Reading a nanobody's interface with a mycobacterial thioesterase

The surface this nanobody covers on its target, a thioesterase from Mycobacteriaceae, combines helices bearing charged side chains, strands with exposed nonpolar ones, and neighboring loops. Every structure and binding outcome here is a computed prediction, and none has been measured.

Target sequence: MVSGIDLAAMLHDAANDLVAELFGAADLNSLAKLVIRPVLRGISAVFDAPLTPGTPVIVGATLESLSRRSFELRTGAWMAQTRELVAHGGAAFVVVDAKSRKAVAVPENVTDALRRLRPALSASAKTSDNQ

Starting nanobody: QVQLQESGGGLVQAGGSLRLSCAASGSISNFNRMGWYRQAPGKQRELVAAIYSDGDTDYANSVKGRFTISRDNAANTVYLQMNSLKPEDTAVYYCNVLGEIFDGFYLKYWGQGTQVTVSS

Co-folded model of the target and the binder:
């Protein structure tokens, strides 16, 4: 059986891949070198079905919410052939200026990229609470 | 699944040009972002250029004015026209795409890379 730790790592890898891409970084090491960069504030994982080792899985991420200085991603993992949900989760980020160590606004190019992920959600995301 | 096939790399003299191509195949019809990264020996992989489905582009400062990214949405293919090549552009160039799998979720895919070598 694939462990819950392994599934949680797969979900978080999908969130990290998406965040790095949106900030124009190839990986987490490159992301950590940006002056304006996202800082992880929380993650979650929920295991919806058991997964046998070797079962092909698709893992993906999308925008959950967008605020002035923060955003949340939603993650999911599905069996590739059946599309059965095996895990889902989230990741919350705050954008910081590495020099001042203060939270700052999400860069405009990043907010534009985030809105492209879920157009209907992005139209309403400006009224959501800051977390 | 998505498979990425890069082509167009090779050896060129400084000042020359190359055109890289990357064809994406598979069941994905919506590619939010397609792009090129590069990695020189001993260095981290870095963004070169990216293009979104709406045509917006993003370039590394080191290649602005010399490289042009474009995409053919019907062919799911991204191109990188590299002009005025310098020895500093020598690297393995990796295609990547950010594709919608379903329900508005996205996954990043990488190609295997193509070598570009610029001789002085």
């Amino acid at each position: 059986m694939v462990s819950g730790i392994d599934l949680a790592a797969m979900l978080h890898d999908a969130a990290n891949d998406l965040v790095a891409e949106l900030f124009g970084a190839a990986d987490l090491n490159s992301l950590a070198k940006l002056v304006i960069r996202p800082v992880l504030r929380g993650i979650s994982a929920v295991f919806d079905a058991p997964l046998t080792p070797g079962t092909p899985v698709i893992v993906g991420a999308t925008l959950e919410s967008l605020s002035r200085r923060s955003f949340e991603l939603r993650t999911g993992a599905w069996m590739a052939q059946t599309r059965e949900l095996v895990a889902h989760g989230g990741a919350a980020f705050v954008v910081v200026d590495a020099k001042s160590r203060k939270a700052v606004a999400v860069p405009e190019n990043v907010t534009d990229a985030l809105r492209r992920l879920r157009p209907a959600l992005s139209a309403s995301a400006k009224t959501s609470d800051n977390q | 699944q998505v498979q990425l096939q890069e082509s167009g790399g090779g050896l060129v003299q400084a000042g020359g040009s190359l055109r890289l191509s990357c064809a994406a195949s598979g069941s994905i019809s919506n590619f939010n972002r397609m792009g090129w990264y590069r990695q020189a020996p001993g260095k981290q992989r870095e963004l070169v250029a990216a293009i979104y489905s709406d045509g917006d582009t993003d370039y590394a400062n080191s290649v602005k004015g010399r490289f042009t990214i474009s995409r053919d949405n019907a062919a799911n293919t991204v191109y990188l026209q590299m002009n005025s090549l310098k020895p500093e552009d020598t690297a393995v160039y990796y295609c990547n795409v950010l594709g919608e799998i379903f329900d508005g979720f996205y996954l990043k895919y990488w190609g295997q890379g193509t070598q570009v070598t610029v001789s002085s």

Residues are numbered sequentially along each chain, not by an antibody scheme. At the start, the binder's CDR3 lies against target Ile58, Gly60 to Thr62, and Trp78. CDR2 faces target Arg116, while CDR1, CDR3 and the framework converge on target Glu21. Each design is made from, and compared with, the best so far, called the incumbent.

Q: What is the expected binding outcome of I101R, in CDR3?

A: Likely much impaired. Binder Ile101 rests against target Ile58 and Trp78, and with arginine there is no reliable predicted pose. A long, charged side chain probably suits this nonpolar patch poorly.

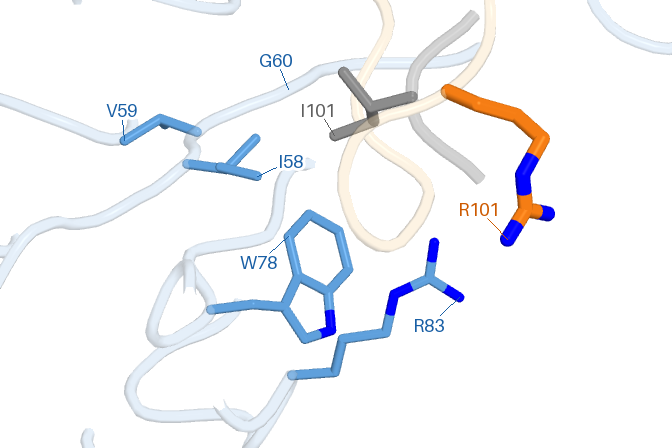
I101R laid onto the earlier pose, with the old side chain gray, the new one orange, and target residues including Ile58, Trp78 and Arg83 blue. Dashes in these pictures mark polar contacts in a single prediction; the description keeps to bonds found in a majority of the models.

Q: Does D54L, in CDR2, give a stronger binder, a weaker binder or no change?

A: Essentially no predicted change, so the incumbent stays. Binder Asp54 loses its salt bridge to target Arg116, and leucine only grazes target Pro119. Binder Gln44 also loses a hydrogen bond to target Lys33, but binder Asp58 now pairs with Arg116, which may compensate.

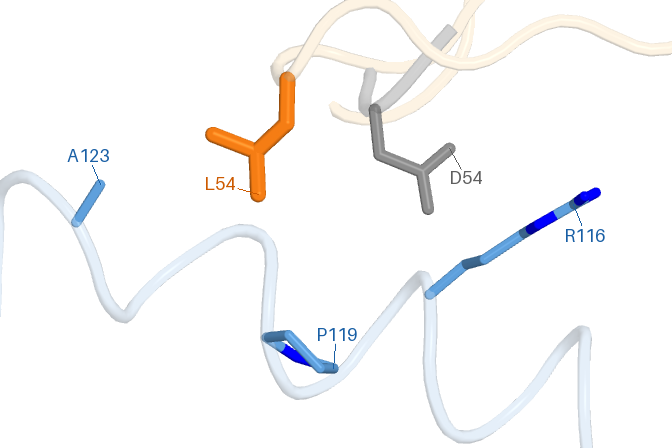
D54L beside target Arg116, Pro119 and Ala123.

Q: Is Y106S, in CDR3, affinity-enhancing, affinity-reducing or neutral?

A: Strongly affinity-reducing, as modelled. Binder Tyr106 pairs its backbone with that of target Ala61, lies against target Leu117 and hydrogen-bonds to that leucine's backbone. The serine variant cannot be placed with confidence. Serine has the same backbone groups, so the missing aromatic side chain is the likely cause.

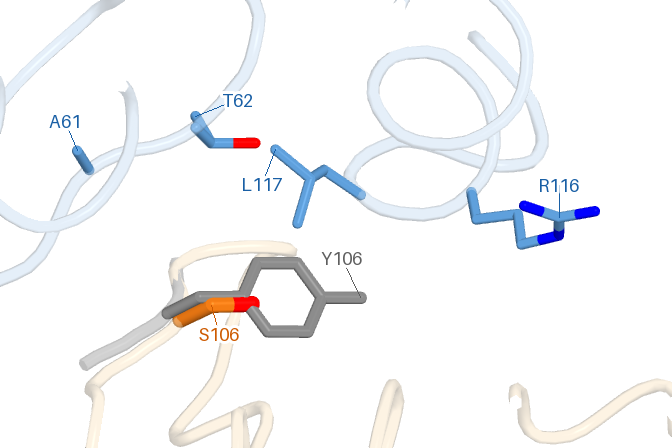
Y106S near target Ala61, Thr62 and Leu117.

Q: Briefly, what does L98K, in CDR3, do to binding?

A: It is predicted to impair it badly. Binder Leu98 makes a nonpolar contact with target Leu18, whereas the lysine variant has no dependable pose. Burying a charge there is probably costly.

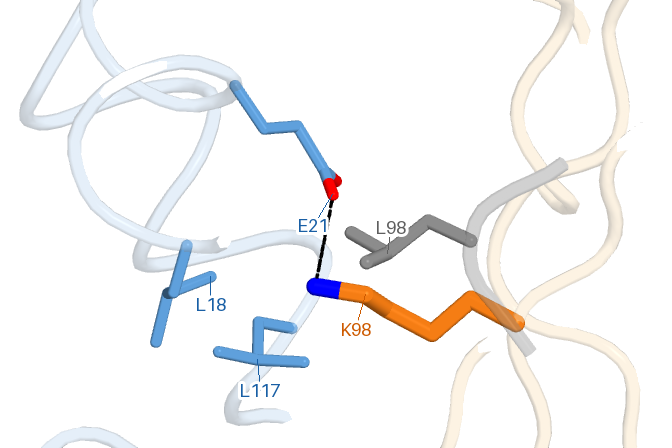
L98K among target Leu18, Glu21 and Leu117.

Q: How is D54I expected to bind relative to the incumbent?

A: Likely comparably, and it is not kept. Isoleucine replaces the salt bridge to target Arg116 with packing. Binder Asp58 again pairs with that arginine, and binder Asn32 and Tyr52 gain contacts with target Leu117. The charge at position 54 appears dispensable.

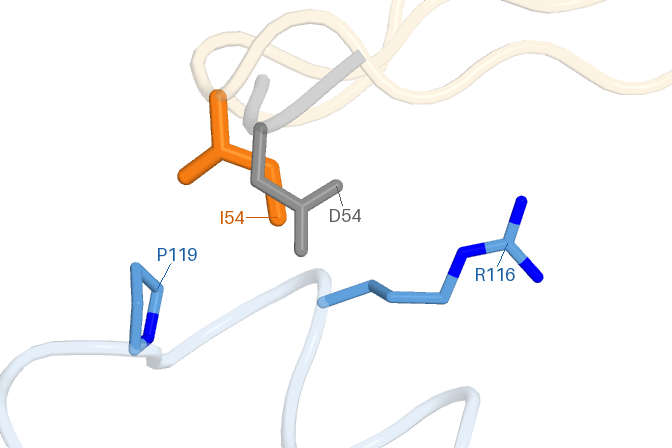
D54I beside target Arg116 and Pro119.

Q: Where does D56E, in CDR2, belong: stronger binder, weaker binder or no change?

A: A stronger binder by prediction, and the new incumbent. Binder Asp56 forms a salt bridge with target Arg116, while the longer glutamate leans against it in this model. Binder Trp110 also gains contact with target Ala26. Extra reach may help, though these contacts do not clearly explain the gain.

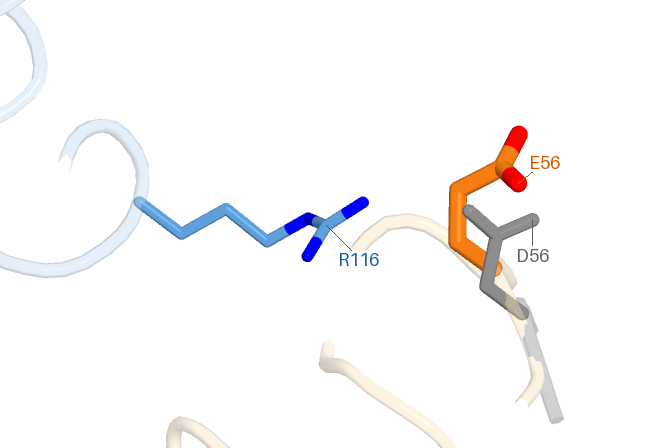
D56E beside target Arg116.

Q: Does D54L+L107F+K108R, spanning CDR2 and CDR3, enhance affinity, reduce it or leave it alone?

A: It enhances predicted affinity, and all three mutations join D56E in the incumbent. Binder Leu54 makes no lasting contact. Binder Phe107 settles against target Val59, which leucine only brushed. Binder Arg108 keeps lysine's salt bridge to target Glu21, adds another to target Asp17, and hydrogen-bonds to the backbone of target Ala25 and Ala26. Arginine's broad guanidinium group can serve several partners, but no single mutation can take the credit.

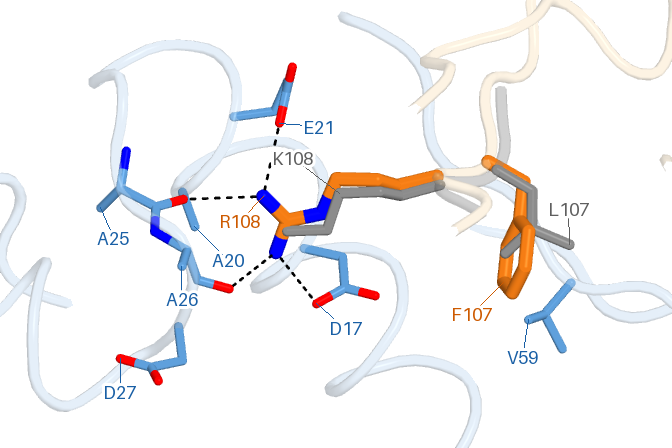
K108R and L107F with target Asp17, Glu21, Ala25, Ala26 and Val59.

Q: In short, R108P and binding?

A: Severely impaired in the prediction. Proline still touches target Asp17 and Glu21, but arginine's salt bridges and hydrogen bonds disappear. The pose shifts, and binder Tyr37 trades target Glu21, Ala25 and Ala26 for Gly24. A new salt bridge from binder Glu100 to target Arg118 does not make up the loss. Both the missing charge and proline's rigid backbone may contribute.

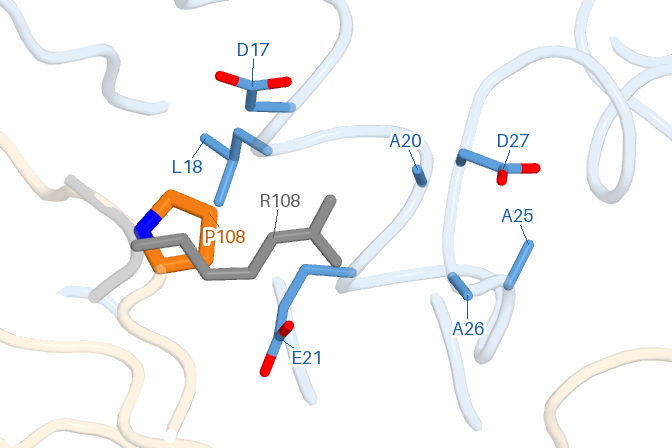
R108P near target Asp17, Glu21, Ala25 and Ala26.

Q: What binding should we expect from L98Y relative to the incumbent?

A: Likely far poorer. Tyrosine keeps leucine's contacts with target Leu18 and Glu21 and adds a hydrogen bond to Leu18's backbone, but no longer meets target Leu117. Binder Arg33 and Tyr37 lose hydrogen bonds to Glu21, suggesting that the larger ring disturbs its neighbors.

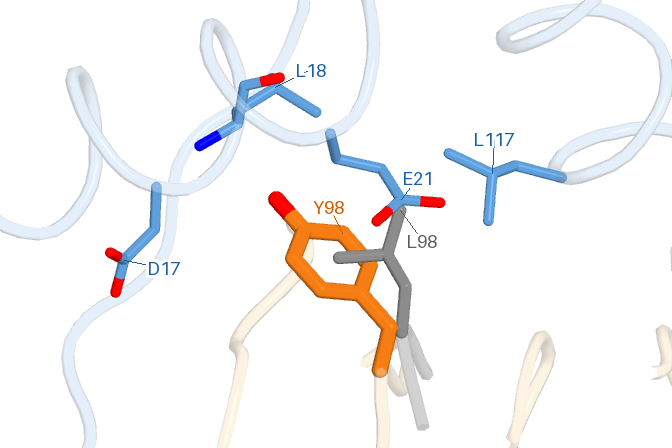
L98Y among target Leu18, Glu21 and Leu117.

Q: Is E56S+I101V+Y106G a stronger binder, a weaker one or unchanged?

A: A much weaker binder, as computed. Binder Ser56 scarcely reaches target Arg116, and binder Val101 keeps target Ile58 but loses Trp78. Binder Gly106 retains the backbone pairing with target Ala61 while giving up Leu117. Every side chain shrinks, so lost packing is a plausible cause, though their shares cannot be separated.

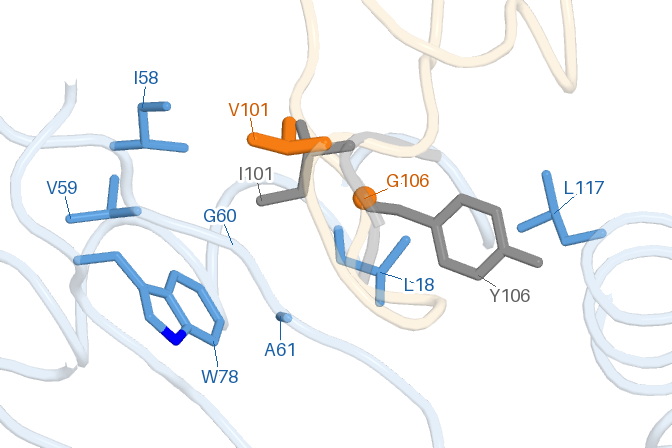
Y106G and I101V with target Ile58, Ala61, Trp78 and Leu117.

Q: Would you class R33E, in CDR1, as affinity-enhancing, affinity-reducing or neutral?

A: The prediction is sharply affinity-reducing. Binder Arg33 holds target Glu21 through packing, a salt bridge and a hydrogen bond to its backbone. With glutamate, no convincing pose emerges, probably because attraction becomes repulsion between two acids.

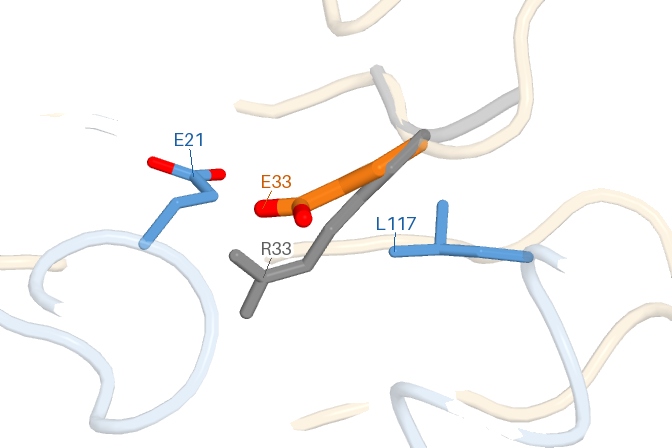
R33E laid onto the earlier pose, near target Glu21 and Leu117.

Q: Briefly, how does D58N, in CDR2, affect binding?

A: It improves predicted binding and is carried forward. Binder Asp58 only skims target Arg116, and the uncharged asparagine has no persistent target contact. Elsewhere, binder Asn32 exchanges packing against target Leu117 for a hydrogen bond to Arg116's backbone, and binder Phe107 gains target Ala14 and Asp17. Binder Arg33 and Tyr37, however, lose hydrogen bonds to target Glu21. The benefit seems indirect, and it suggests that losing those bonds cannot alone explain L98Y.

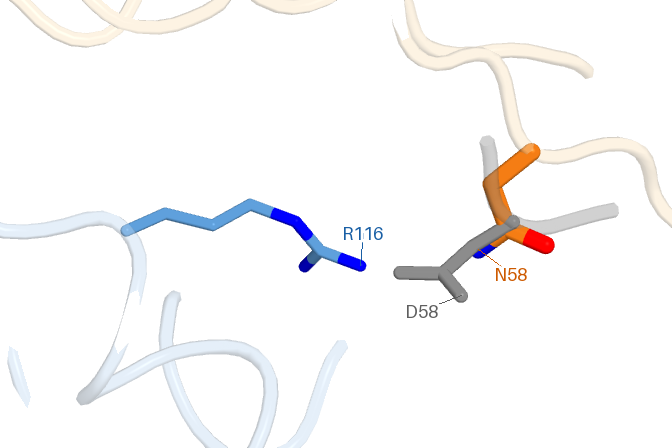
D58N near target Arg116.

Q: What is the expected outcome of N32Q, in CDR1, against the incumbent?

A: Binding is likely greatly impaired. Binder Asn32 hydrogen-bonds to the backbone of target Arg116, but glutamine finds no stable partner. The amide is the same, so the extra methylene probably carries it out of position.

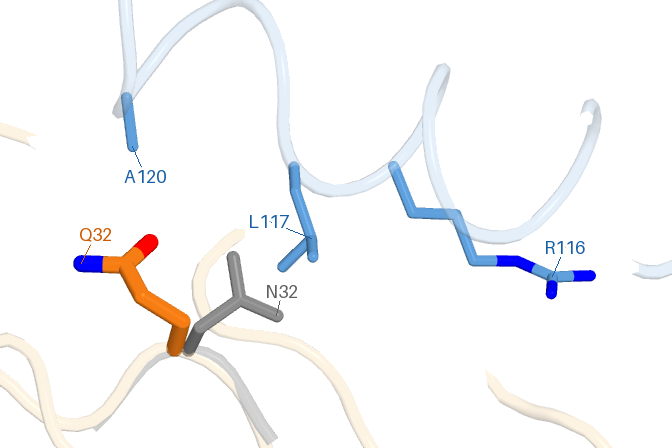
N32Q near target Arg116, Leu117 and Ala120.

Q: Which bin fits I101N: stronger, weaker or no change?

A: Far weaker predicted binding. Binder Ile101 sits against target Ile58, whereas asparagine makes only glancing contact with target Ile58 and Arg83. The contacts that binder Asn32 and Phe107 gained with D58N also go, although others return. Asparagine is similar in size to isoleucine, which points to polarity as the problem.

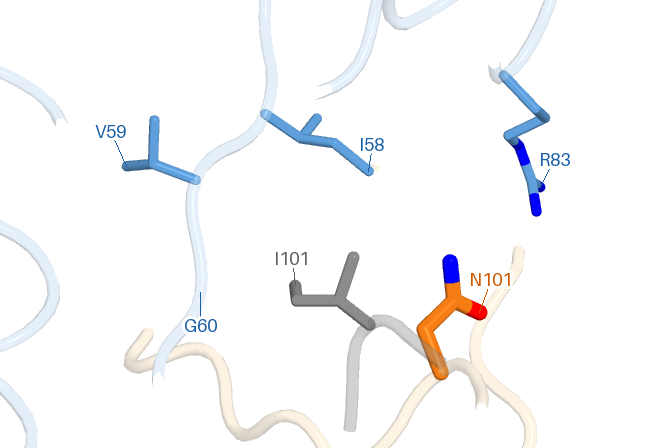
I101N beside target Ile58, Val59 and Arg83.

Q: Is Y52K+I101N+G104E, across CDR2 and CDR3, enhancing, reducing or neutral for affinity?

A: It greatly reduces modelled affinity, leaving no trustworthy pose. In the incumbent, binder Tyr52 touches and hydrogen-bonds to target Arg116, Ile101 meets target Ile58, and Gly104's backbone bonds to target Thr62. Lysine may repel the arginine and glutamate may crowd the strand, but I101N is already damaging alone, so neither idea is tested here.

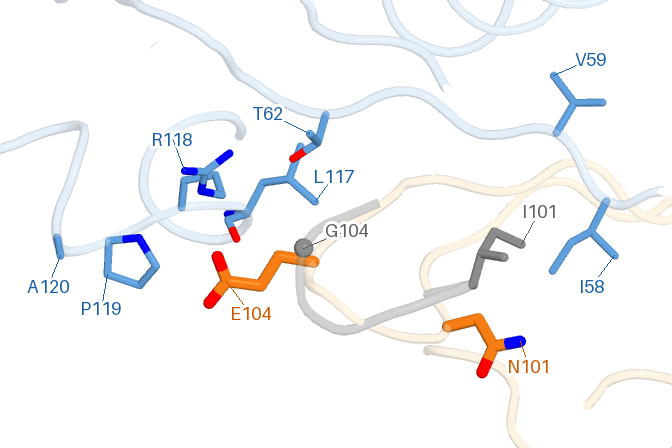
G104E and I101N with target Ile58, Thr62 and Arg118.

Q: Y106R and binding?

A: Heavily impaired, by prediction. In this incumbent, binder Tyr106 pairs with target Ala61, rests on Leu117 and hydrogen-bonds to the backbone of target Arg118. The arginine variant yields no reliable placement. Size alone apparently cannot replace the ring, and a positive charge near Arg118 may add to the cost.

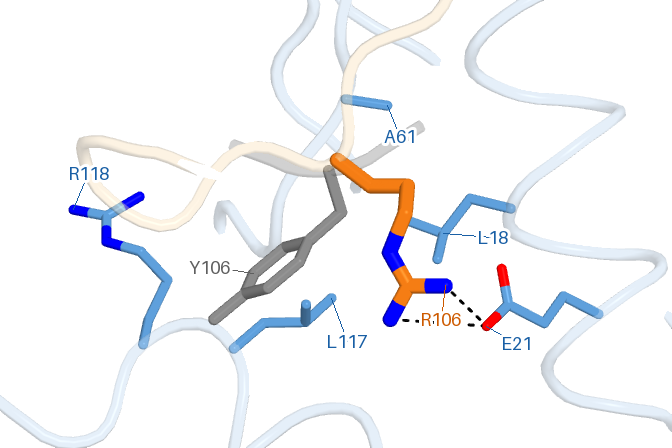
Y106R among target Leu18, Ala61, Leu117 and Arg118.

Q: How should Y52Q+E56Q+Y106I bind compared with the incumbent?

A: It is expected to bind far worse. Both glutamines let go of target Arg116, removing the hydrogen bond from binder Tyr52 and the salt bridge that binder Glu56 makes in this incumbent. Binder Ile106 keeps target Ala61 and Leu117 and adds Leu18, but loses the bond to Arg118. The pose shifts, and binder Asn32 and Ile101 lose their contacts. Releasing Arg116 may matter, but the mutations are not isolated.

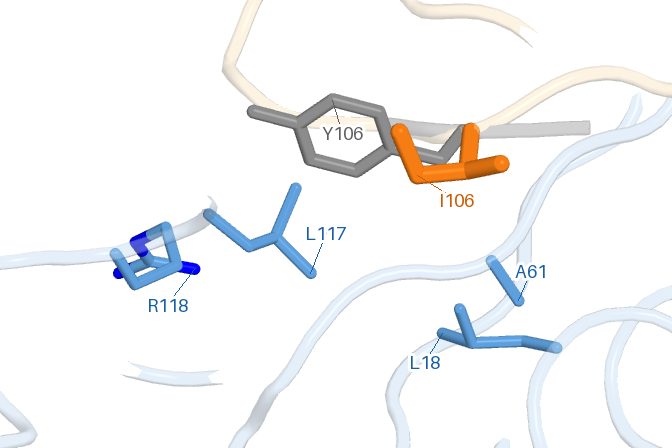
Y106I among target Leu18, Ala61, Leu117 and Arg118.

The best design overall is D54L+D56E+D58N+L107F+K108R. It is predicted to bind far better than the start, with a confidently modelled interface.

Final nanobody: QVQLQESGGGLVQAGGSLRLSCAASGSISNFNRMGWYRQAPGKQRELVAAIYSLGETNYANSVKGRFTISRDNAANTVYLQMNSLKPEDTAVYYCNVLGEIFDGFYFRYWGQGTQVTVSS

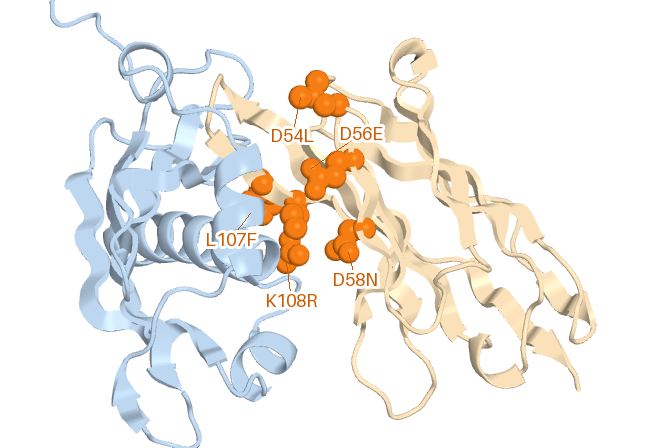
The whole final complex, with the target pale blue, the binder pale orange and the side chains that differ from the start as orange spheres.

The predictions favor a binder that lays a largely nonpolar CDR3 along the target's strands and the nearby leucines. They prefer leucine at binder position 98, isoleucine at 101 against target Ile58, and tyrosine at 106 against target Leu117. Backbone hydrogen bonds run from binder Gly104 and Tyr106 to target Thr62 and Ala61. Binder Phe102 and Phe105 cover target Trp78, though neither is varied.

Around that core, they favor matched polar groups. Binder Arg33 and Arg108 meet the acidic patch of target Glu21 and Asp17, while binder Asn32, Tyr52 and Glu56 surround target Arg116. Binder Arg108 and Phe107 are supported only as part of a combination. Binder position 54 tolerates leucine or isoleucine, and position 58 does better with asparagine than aspartate.

The predictions argue against lysine or tyrosine at binder position 98, polar or charged residues at 101, and giving up the ring at 106. They also disfavor reversing the charge at 33, lengthening the amide at 32 and placing proline at 108.